# Antibody recognition of a bacterial GP-PDE domain protein

The target, a GP-PDE domain-containing protein from the Terrabacteria group, poses a problem of mixed chemistry. Its site sets hydrophobic side chains beside an aspartate and a cluster of basic residues, so a binder must cover nonpolar surface while giving partners to the polar groups it shields from water. All structures and binding changes described here are computed, with the interfaces modelled and nothing measured.

Target sequence, possibly one domain of the protein: MPLISDNWMLHFRWMGDGPMPDDERMKLRGIVERAHRQGQRVRFWATPDAPGRARDAVWTEVLRAGVDYINTDDLGGLRQFLLQHDPAPSAPHR

Starting antibody Fv: VH: QVQLQESGPGLVKPSETLSLTCSISGVSINKNIWSWIRQSPGKGLEWIGYIYDKDHTNYNPSLKSRLTISVDTSKNQFSLKITSVTAADTAVYYCASLSNSSGKITVYWGQGTPVTVSS VL: EIVLTQSPATLSVSPGGRASLSCRASQSDVDDVSWYQQKPGQAPRLVIYGTSYRATDISPRFSGSRSGTDFNLTISRMQSGDFAVYFCQQYEFSPKTFGQGTKLEIK

The two are predicted to dock like this:
Amino acid sequence: MPLISDNWMLHFRWMGDGPMPDDERMKLRGIVERAHRQGQRVRFWATPDAPGRARDAVWTEVLRAGVDYINTDDLGGLRQFLLQHDPAPSAPHR
Amino acid sequence: QVQLQESGPGLVKPSETLSLTCSISGVSINKNIWSWIRQSPGKGLEWIGYIYDKDHTNYNPSLKSRLTISVDTSKNQFSLKITSVTAADTAVYYCASLSNSSGKITVYWGQGTPVTVSS
Amino acid sequence: EIVLTQSPATLSVSPGGRASLSCRASQSDVDDVSWYQQKPGQAPRLVIYGTSYRATDISPRFSGSRSGTDFNLTISRMQSGDFAVYFCQQYEFSPKTFGQGTKLEIK
């Protein structure tokens, strides 16, 4: 599958501080929907990557929007996050 | 205050390599988008490419085969190389940065440095 | 490659007047543009990003908007420092591209 992979900071101002603005959430959903309609997968890099509230907020929003890959230098932290946000432990790991 | 300054030869012979350096002060070269842009009367503003976090590059496809953008963190600099230059590469070259601080986008530009490709 | 077509090429406006600059994207999935101001001998300066957000220290007289594939920059109550060349930029698709510019000059 072709991959759309681009820098988060080029698309979004929000970096996980407070609620995601509605216009940016709709933009994120639109990007993912258009890509999937064309048989493409989506990855953003340059998202907040320090452990903490901001990173978790961004990960939550990208997961809910259907982004296909999460780019991080902290694979252990991502694994813990996914286990906490996927309550079916027997489900295939993404 | 953040400042960017381009440096390099202003005259480059055809078929040789154009090589420029952007020196950065006021912020470490880290976690920002570090870009090269050029401007010529014939083509206007043209995005060349960027580097993020030392090793994530994104190049204009029209230049990609001749283009290298790299970072020297010890000198707080990033650089541009374009090989096999022609007259079409004559332009004013700018380095620029884009940063996002808590949702506030800031873009800094260097002053620009003219480069002429001439025999 | 995304083409941004700016119109008009040159716009003459009296001081105190209102300017409206257009930037049309070649694809409807371009969601945002930035606008840059450039004066002779200077680097471009960011005035609007994300279609409608003013950059630091940019007067509220500058505003940006979108209708479909058309993006607009509006400058109200034109002052002498506003006469310049303005470029729109899309930055969501590779290669990142600029419009060809609109020269805003005194009438």

Numbering is sequential along each chain. Antibody residues are marked HC (heavy chain) or LC (light chain), and unmarked residues belong to the target.

At the start, HC Tyr50, HC Tyr52 and HC His56 gather around Trp45, while HC Ile33 and LC Tyr91 rest on Leu10. Acidic light-chain residues pair with Lys27 and Arg34, and LC Lys96 pairs with Asp6. Each variant is built on the running best and compared with it.

## 1. HC 105 and LC 91

HC Ile105Gly with LC Tyr91Gln greatly underperforms in silico. The isoleucine, in CDR-H3, only grazes Arg13, while the CDR-L3 tyrosine lies against Leu10. The variant cannot be placed reliably on the target, so its contacts are unknown. Less cover for Leu10 or a floppier CDR-H3 could be responsible.

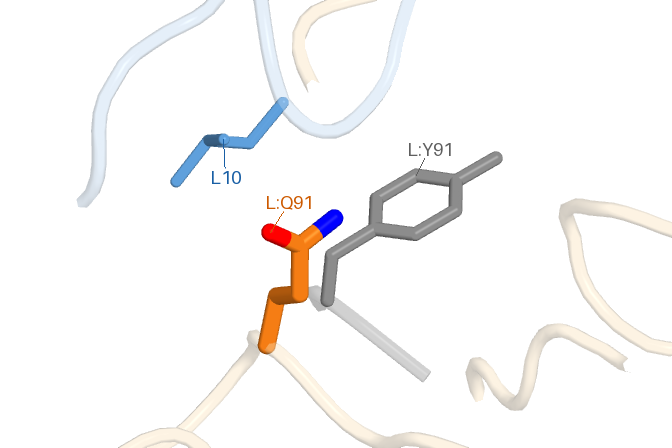
LC Tyr91Gln beside Leu10, with the old side chain gray, the new one orange and target residues blue, as in all close-ups. Dashes in these pictures mark polar contacts in a single prediction; only those that persist from model to model count as bonds in the text.

## 2. HC 56 and LC 32

With HC His56Asn and LC Asp32Arg, predicted binding is much weaker. The CDR-H2 histidine leans on Trp45, and the CDR-L1 aspartate forms a salt bridge with Lys27. No dependable binding mode emerges. Setting an arginine opposite a lysine plausibly causes repulsion, although the shorter HC 56 side chain may contribute.

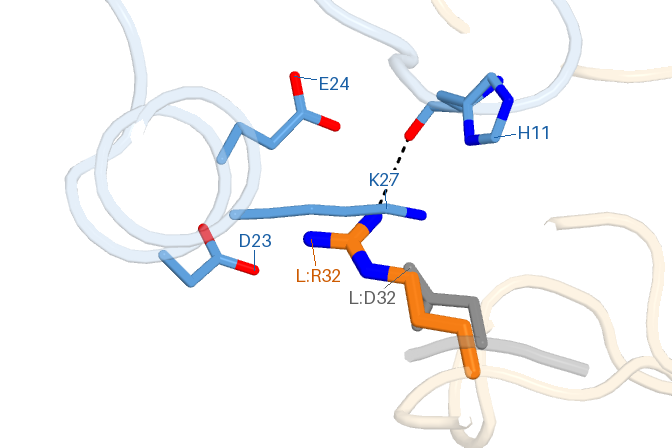
LC Asp32Arg with His11, Asp23, Glu24 and Lys27.

## 3. HC 98, 99 and 105

HC Leu98Tyr, HC Ser99Arg and HC Ile105Met, all in CDR-H3, are predicted to destabilize the complex severely. The original residues merely brush Met9, Leu10 or Arg13, and the variant's position is uncertain. Added bulk may crowd the loop, but such light contacts explain little.

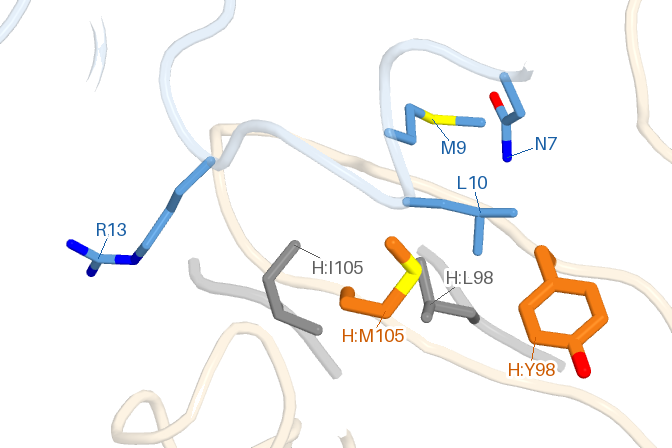
HC Leu98Tyr and HC Ile105Met near Asn7, Met9, Leu10 and Arg13.

## 4. HC 103 and LC 29

Predicted affinity decreases with HC Gly103Ala and LC Asp29Val. The CDR-H3 glycine skims Arg13, and the CDR-L1 aspartate lies against Arg34. The variant yields no trustworthy arrangement. Valine removes a negative charge beside an arginine, and alanine restricts the backbone; either might matter.

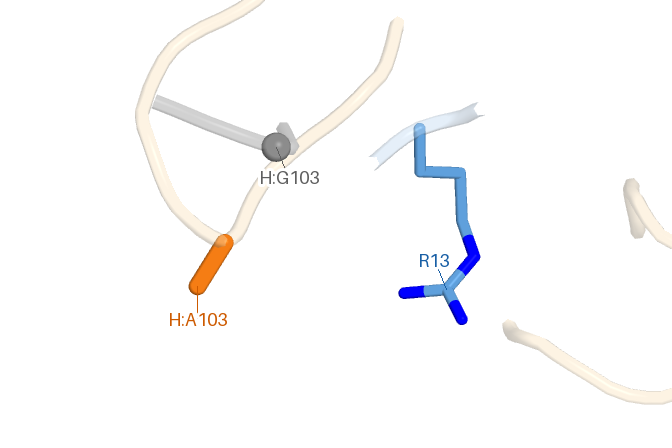
HC Gly103Ala near Arg13, with the variant laid onto the earlier design's pose.

## 5. HC 98, HC 102 and LC 93

The combination of HC Leu98His, HC Ser102Gly and LC Phe93Leu outperforms the starting design in silico. Where leucine hardly reaches Met9 and Leu10, histidine hydrogen-bonds to the Met9 backbone and rests on Leu10. Its ring offers both a flat face and polar nitrogens, which appears to suit this spot. HC Asn100 also gains a bond to the Phe12 backbone.

The other two positions make no lasting contact before or after, though indirect effects remain possible. All three replacements enter the running best.

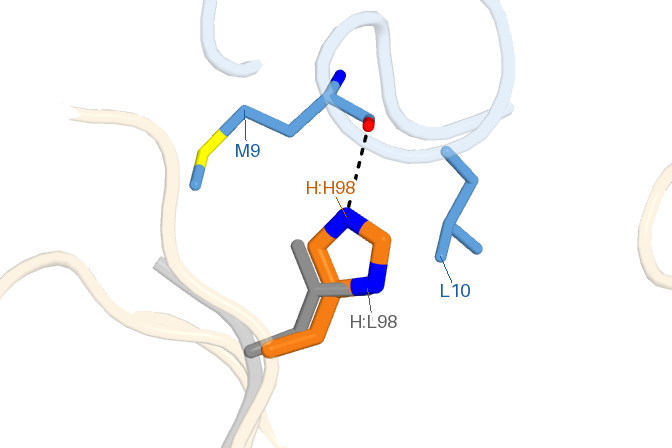
HC Leu98His beside Met9 and Leu10.

## 6. HC 56, HC 98 and LC 31

HC His56Val, HC His98Val and LC Asp31Ala are together predicted to be strongly deleterious. The outgoing side chains supply contact with Trp45, the bond to the Met9 backbone and a salt bridge with Arg34, respectively. Small nonpolar groups cannot reproduce those polar interactions, but without a reliable model of the complex the loss cannot be apportioned.

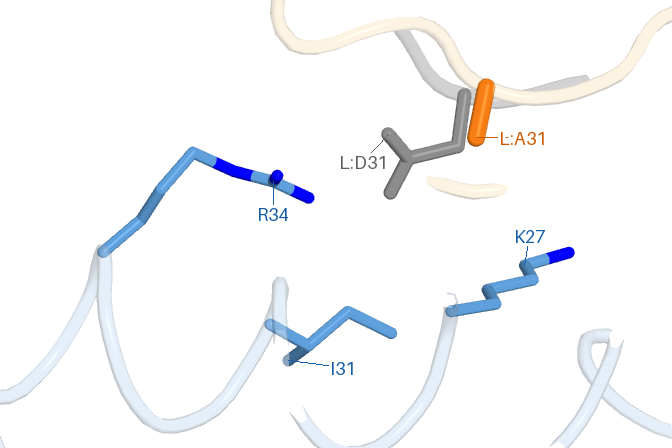
LC Asp31Ala with Lys27, Ile31 and Arg34.

## 7. LC 91 and 95

Predicted affinity increases with LC Tyr91Arg and LC Pro95Ser in CDR-L3. Tyrosine's contact with Leu10 gives way to an arginine hydrogen bond to the Leu10 backbone, and the arginine's own backbone bonds to His11. LC 95 stays clear of the target, though losing proline may let the loop adjust.

HC Ile33 now reaches Met9 and HC Tyr50 engages Asn7, seemingly offsetting LC Glu92's lost contacts with His11 and Lys27. Both replacements carry forward.

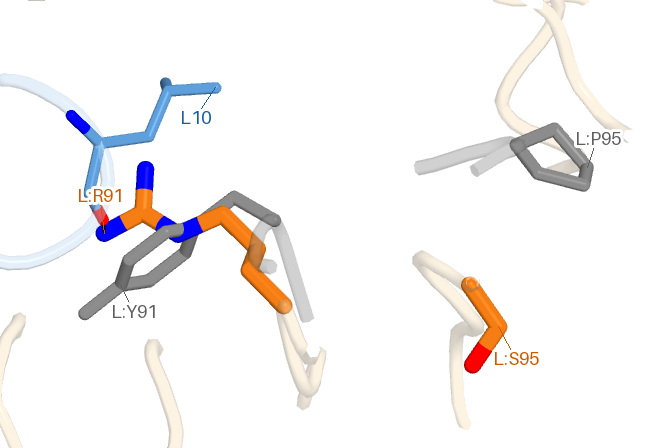
LC Tyr91Arg and LC Pro95Ser near Leu10.

## 8. HC 52, HC 100 and LC 49

HC Tyr52Leu, HC Asn100Ser and LC Tyr49Thr make predicted binding far weaker. HC Tyr52 covers Trp45 and Ala46, HC Asn100 bonds to the backbone of Phe12 and Arg13, and LC Tyr49, in the framework, supports Arg13. Every replacement is smaller, and no convincing complex is found. Several contacts probably fail at once.

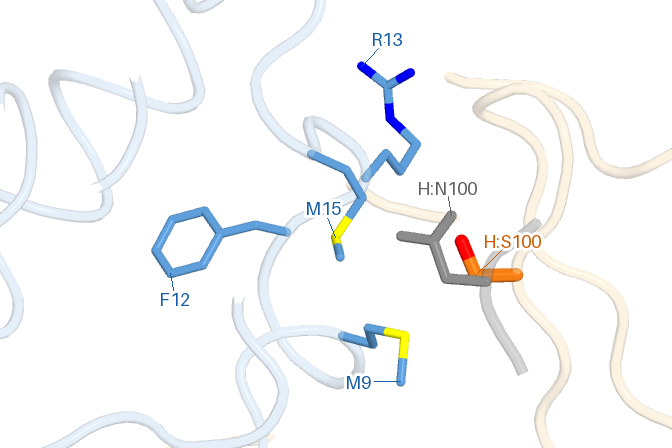
HC Asn100Ser with Met9, Phe12, Arg13 and Met15.

## 9. HC 56 and LC 30

HC His56Lys with LC Val30Tyr is predicted to stabilize the complex. Lysine retains the contact with Trp45, where a long chain ending in a positive charge can suit an aromatic face. Tyrosine just reaches Arg34, whereas valine has no regular partner.

Nearby, LC Asp29 gains salt bridges with Arg34 and Arg37, while CDR-H3 loses some contact with Arg13 and Met15. Better charge pairing by CDR-L1 may explain the gain. This variant becomes the running best.

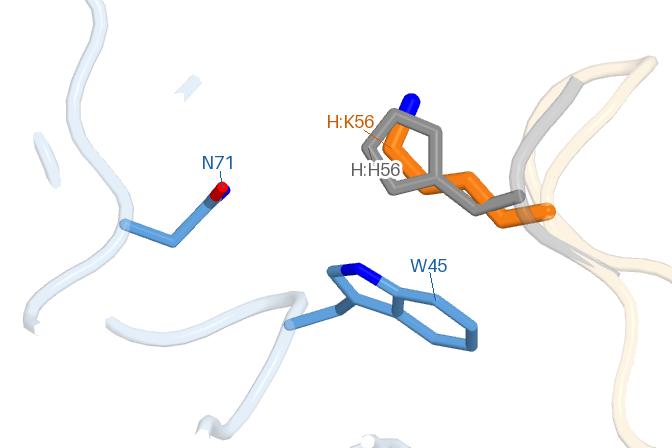
HC His56Lys with Trp45 and Asn71.

## 10. LC 91 and 96

The pair LC Arg91His and LC Lys96Thr is predicted to be neutral, leaving the running best unchanged. Arginine by now only grazes Leu10 and His11, and histidine settles against Leu10. Threonine gives up the salt bridge with Asp6, but the LC Ser94 backbone bonds to that residue, perhaps compensating. LC Asp29 also loses its pairing with Arg37.

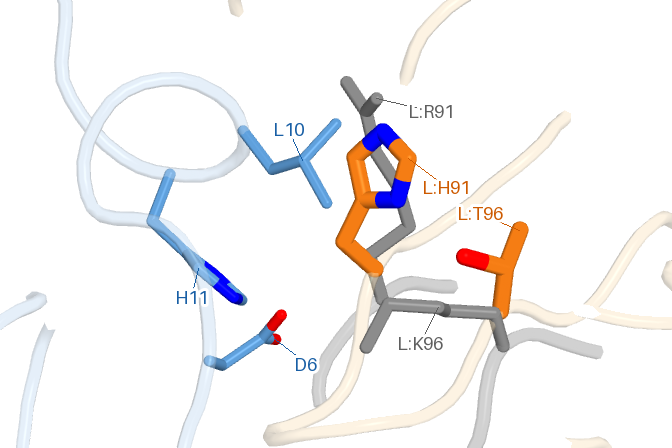
LC Arg91His and LC Lys96Thr with Asp6, Leu10 and His11.

## 11. HC 101, LC 91 and LC 94

Predicted affinity hardly moves with HC Ser101Lys, LC Arg91His and LC Ser94Gly, and none is retained. HC 101 remains out of contact, and histidine skims Leu10 and His11 much as arginine does. Glycine brushes Asp6 as well as the serine's neighbor, Ile4. Exchanging one marginal contact for another apparently changes little.

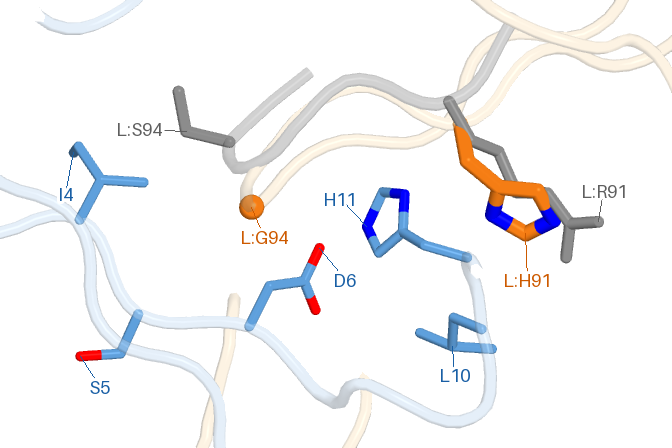
LC Arg91His and LC Ser94Gly with Ile4, Ser5, Asp6, Leu10 and His11.

## 12. HC 56 and LC 96

HC Lys56Val with LC Lys96Met underperforms by a wide margin in silico. Valine still touches Trp45, while methionine abandons Asp6, and new contacts with Ser5, His11 and Arg13 do not make up the difference. Losing the salt bridge is an incomplete explanation, since variant 10 tolerates that. The short, uncharged valine may serve Trp45 poorly, or methionine may fit less well than threonine.

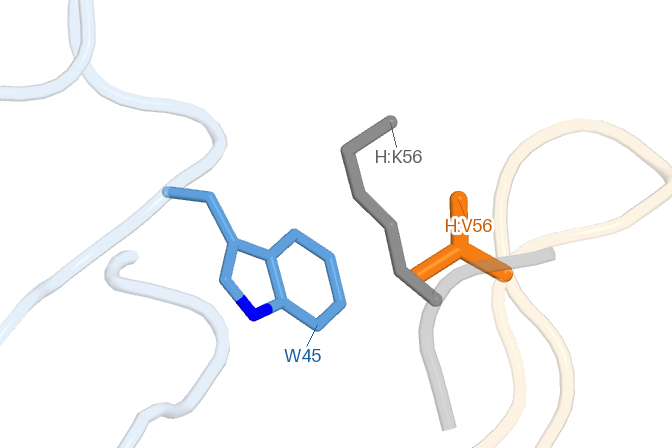
HC Lys56Val beside Trp45.

## 13. HC 53, LC 91 and LC 94

With HC Asp53Gly, LC Arg91His and LC Ser94Gly, predicted binding is essentially unchanged, and the running best stands. The CDR-H2 position has no persistent contact in either form, and both CDR-L3 positions keep their faint ones. The LC Asp29 bridge to Arg37 and the LC Tyr53 bond to Asp23 disappear, suggesting that neither is essential.

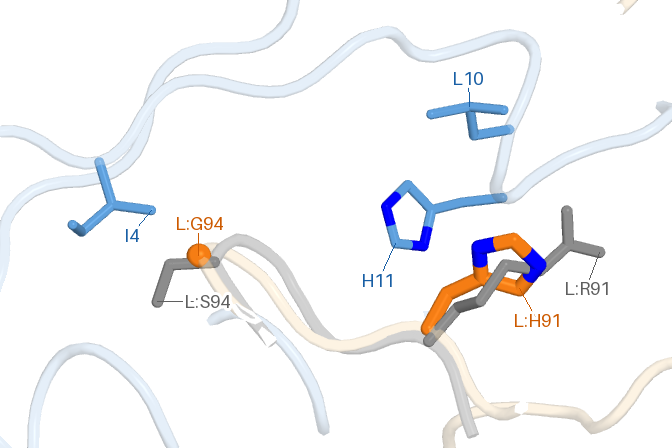
LC Arg91His and LC Ser94Gly near Ile4, Leu10 and His11.

## 14. HC 99, LC 94 and LC 96

HC Ser99Glu, LC Ser94Gly and LC Lys96Thr together are predicted to be beneficial. Glycine replaces serine's glancing contact with Ile4 by a backbone hydrogen bond to Asp6, which loses its lysine partner. Glutamate, like the serine before it, has no stable contact, though its charge may complement the basic site from a distance.

LC Asp32 gains a salt bridge with Arg13, and LC Arg91 rests on Leu10. LC Tyr53 loses its hydrogen bonds, and LC Glu92 its bridge to Arg34. Both light-chain replacements have appeared separately in neutral variants, so the gain may require their combination or the glutamate. All three join the running best.

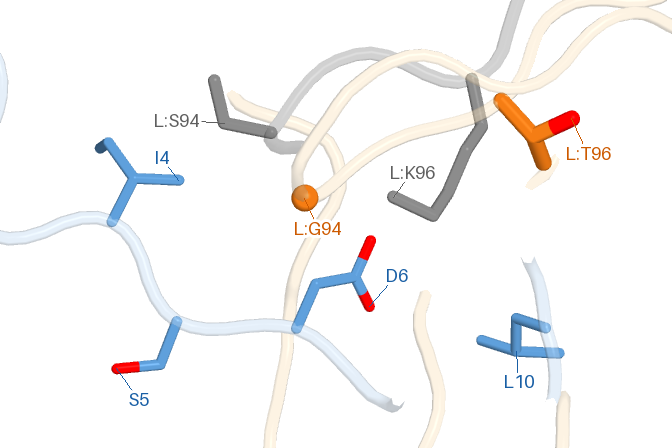
LC Ser94Gly and LC Lys96Thr with Ile4, Ser5, Asp6 and Leu10.

## 15. HC 57 and LC 31

HC Thr57Glu and LC Asp31Lys leave predicted affinity about level and are not kept. HC 57 grazes Trp45 either way. LC Asp31 now has only a slight contact with Lys27, and lysine makes no lasting one. Unlike LC Asp32 in variant 2, this aspartate has no salt bridge to lose, which may be why charge reversal is tolerated.

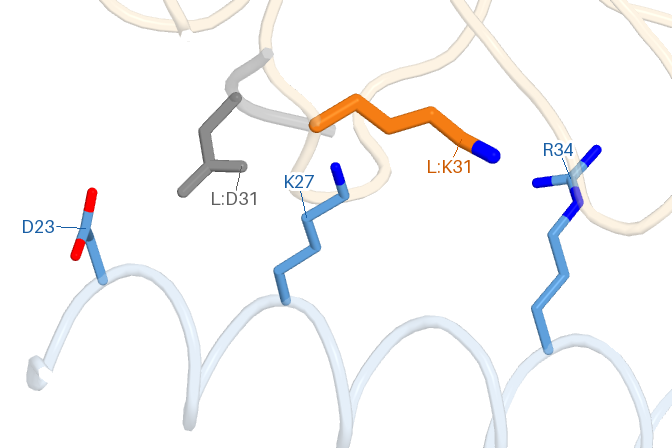
LC Asp31Lys with Asp23, Lys27 and Arg34.

## 16. HC 56, HC 98 and LC 94

Predicted binding is weaker with HC Lys56Phe, HC His98Leu and LC Gly94Ser. Phenylalanine keeps contact with Trp45, but HC Tyr52 loses it, as also happens in the neutral variant 15. Serine preserves the backbone bond to Asp6 and adds contact with Ile4. Leucine still meets Leu10 but cannot bond to the Met9 backbone, a plausible cause of the decline, though not an isolated one.

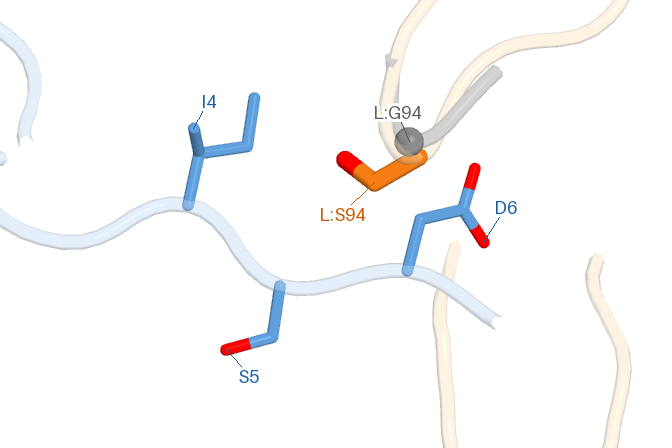
LC Gly94Ser with Ile4, Ser5 and Asp6.

## 17. LC 30 and 95

LC Tyr30Asp with LC Ser95Lys performs on a par with the running best in silico and is set aside. The tyrosine now lies along Arg34 and hydrogen-bonds to it, whereas aspartate touches Met26 instead. LC 95 only brushes Asp6 in either form. LC Asp29 also loses its bridge to Arg34, so the contacts do not readily explain the even result.

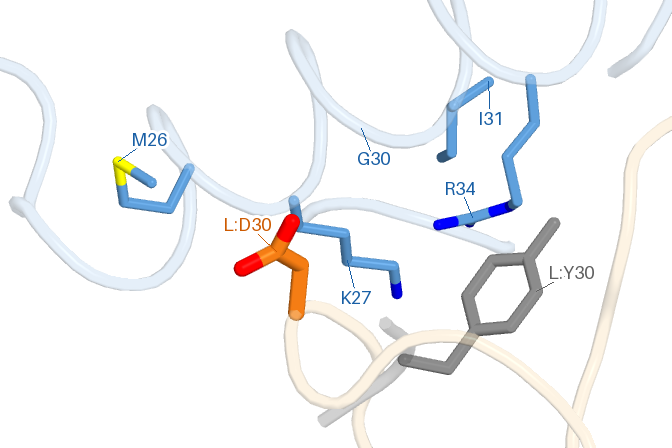
LC Tyr30Asp with Met26, Lys27, Gly30, Ile31 and Arg34.

## 18. LC 53, 93 and 94

Predicted affinity decreases sharply with LC Tyr53Glu, LC Leu93Tyr and LC Gly94Tyr. In CDR-L2, glutamate scarcely reaches Arg13, which the tyrosine ring supports. LC Leu93 by this stage nestles among Ile4, Ile31, Val42 and Phe44; tyrosine loses the last two, bonding instead to His11, Arg34 and the Ala35 backbone. LC Tyr94 touches Asp6 without the backbone hydrogen bond. The added polar contacts appear to be poor compensation for lost hydrophobic fit and the Asp6 bond.

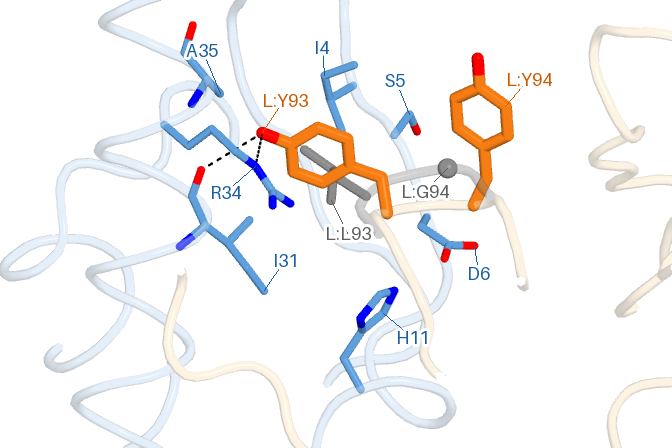
LC Leu93Tyr and LC Gly94Tyr with Ile4, Ser5, Asp6, His11, Ile31, Arg34 and Ala35.

## The resulting design

Variant 14 is the overall best, with a confidently modelled interface and much stronger predicted binding than the start. It carries HC His56Lys, Leu98His, Ser99Glu and Ser102Gly, together with LC Val30Tyr, Tyr91Arg, Phe93Leu, Ser94Gly, Pro95Ser and Lys96Thr.

Final sequence: VH: QVQLQESGPGLVKPSETLSLTCSISGVSINKNIWSWIRQSPGKGLEWIGYIYDKDKTNYNPSLKSRLTISVDTSKNQFSLKITSVTAADTAVYYCASHENSGGKITVYWGQGTPVTVSS VL: EIVLTQSPATLSVSPGGRASLSCRASQSDYDDVSWYQQKPGQAPRLVIYGTSYRATDISPRFSGSRSGTDFNLTISRMQSGDFAVYFCQQRELGSTTFGQGTKLEIK

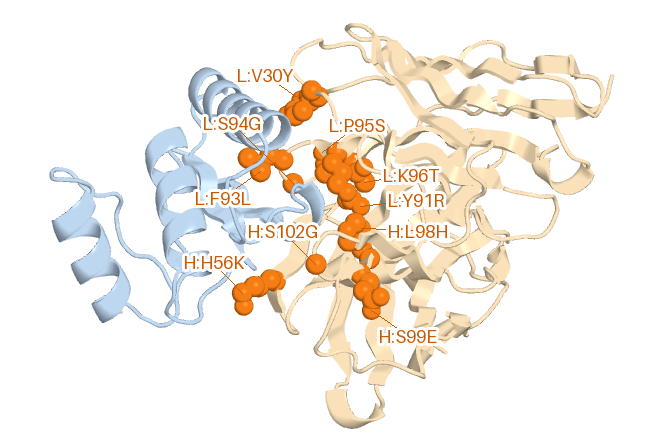
The whole final complex, with the target pale blue, the binder pale orange and side chains that differ from the start as orange spheres.

## What the target asks of a binder

Because replacements always come in groups, preferences at single positions are inferences. The predictions favor enclosing Trp45 with HC Tyr50, HC Tyr52 and a long cationic side chain at HC 56. Around Met9 and Leu10, they favor nonpolar cover from HC Ile33 and side chains that can bond to the target backbone, namely HC His98 and HC Asn100. Arginine or histidine serves at LC 91.

Leucine at LC 93 suits the hydrophobic patch around Val42 and Phe44, and a small residue at LC 94 lets the backbone join HC Tyr50 and HC Asn58 in bonding to Asp6. The basic residues are best met by aspartates at LC 29 and LC 32, with LC Tyr49 and LC Tyr53 against Arg13.

The predictions argue against valine at HC 56, positive charge at LC 32, bulky aromatics at LC 93 and LC 94 together, and shrinking several contact residues at once. Positions with little contact, such as HC 53, HC 57, HC 101 and LC 95, appear more permissive.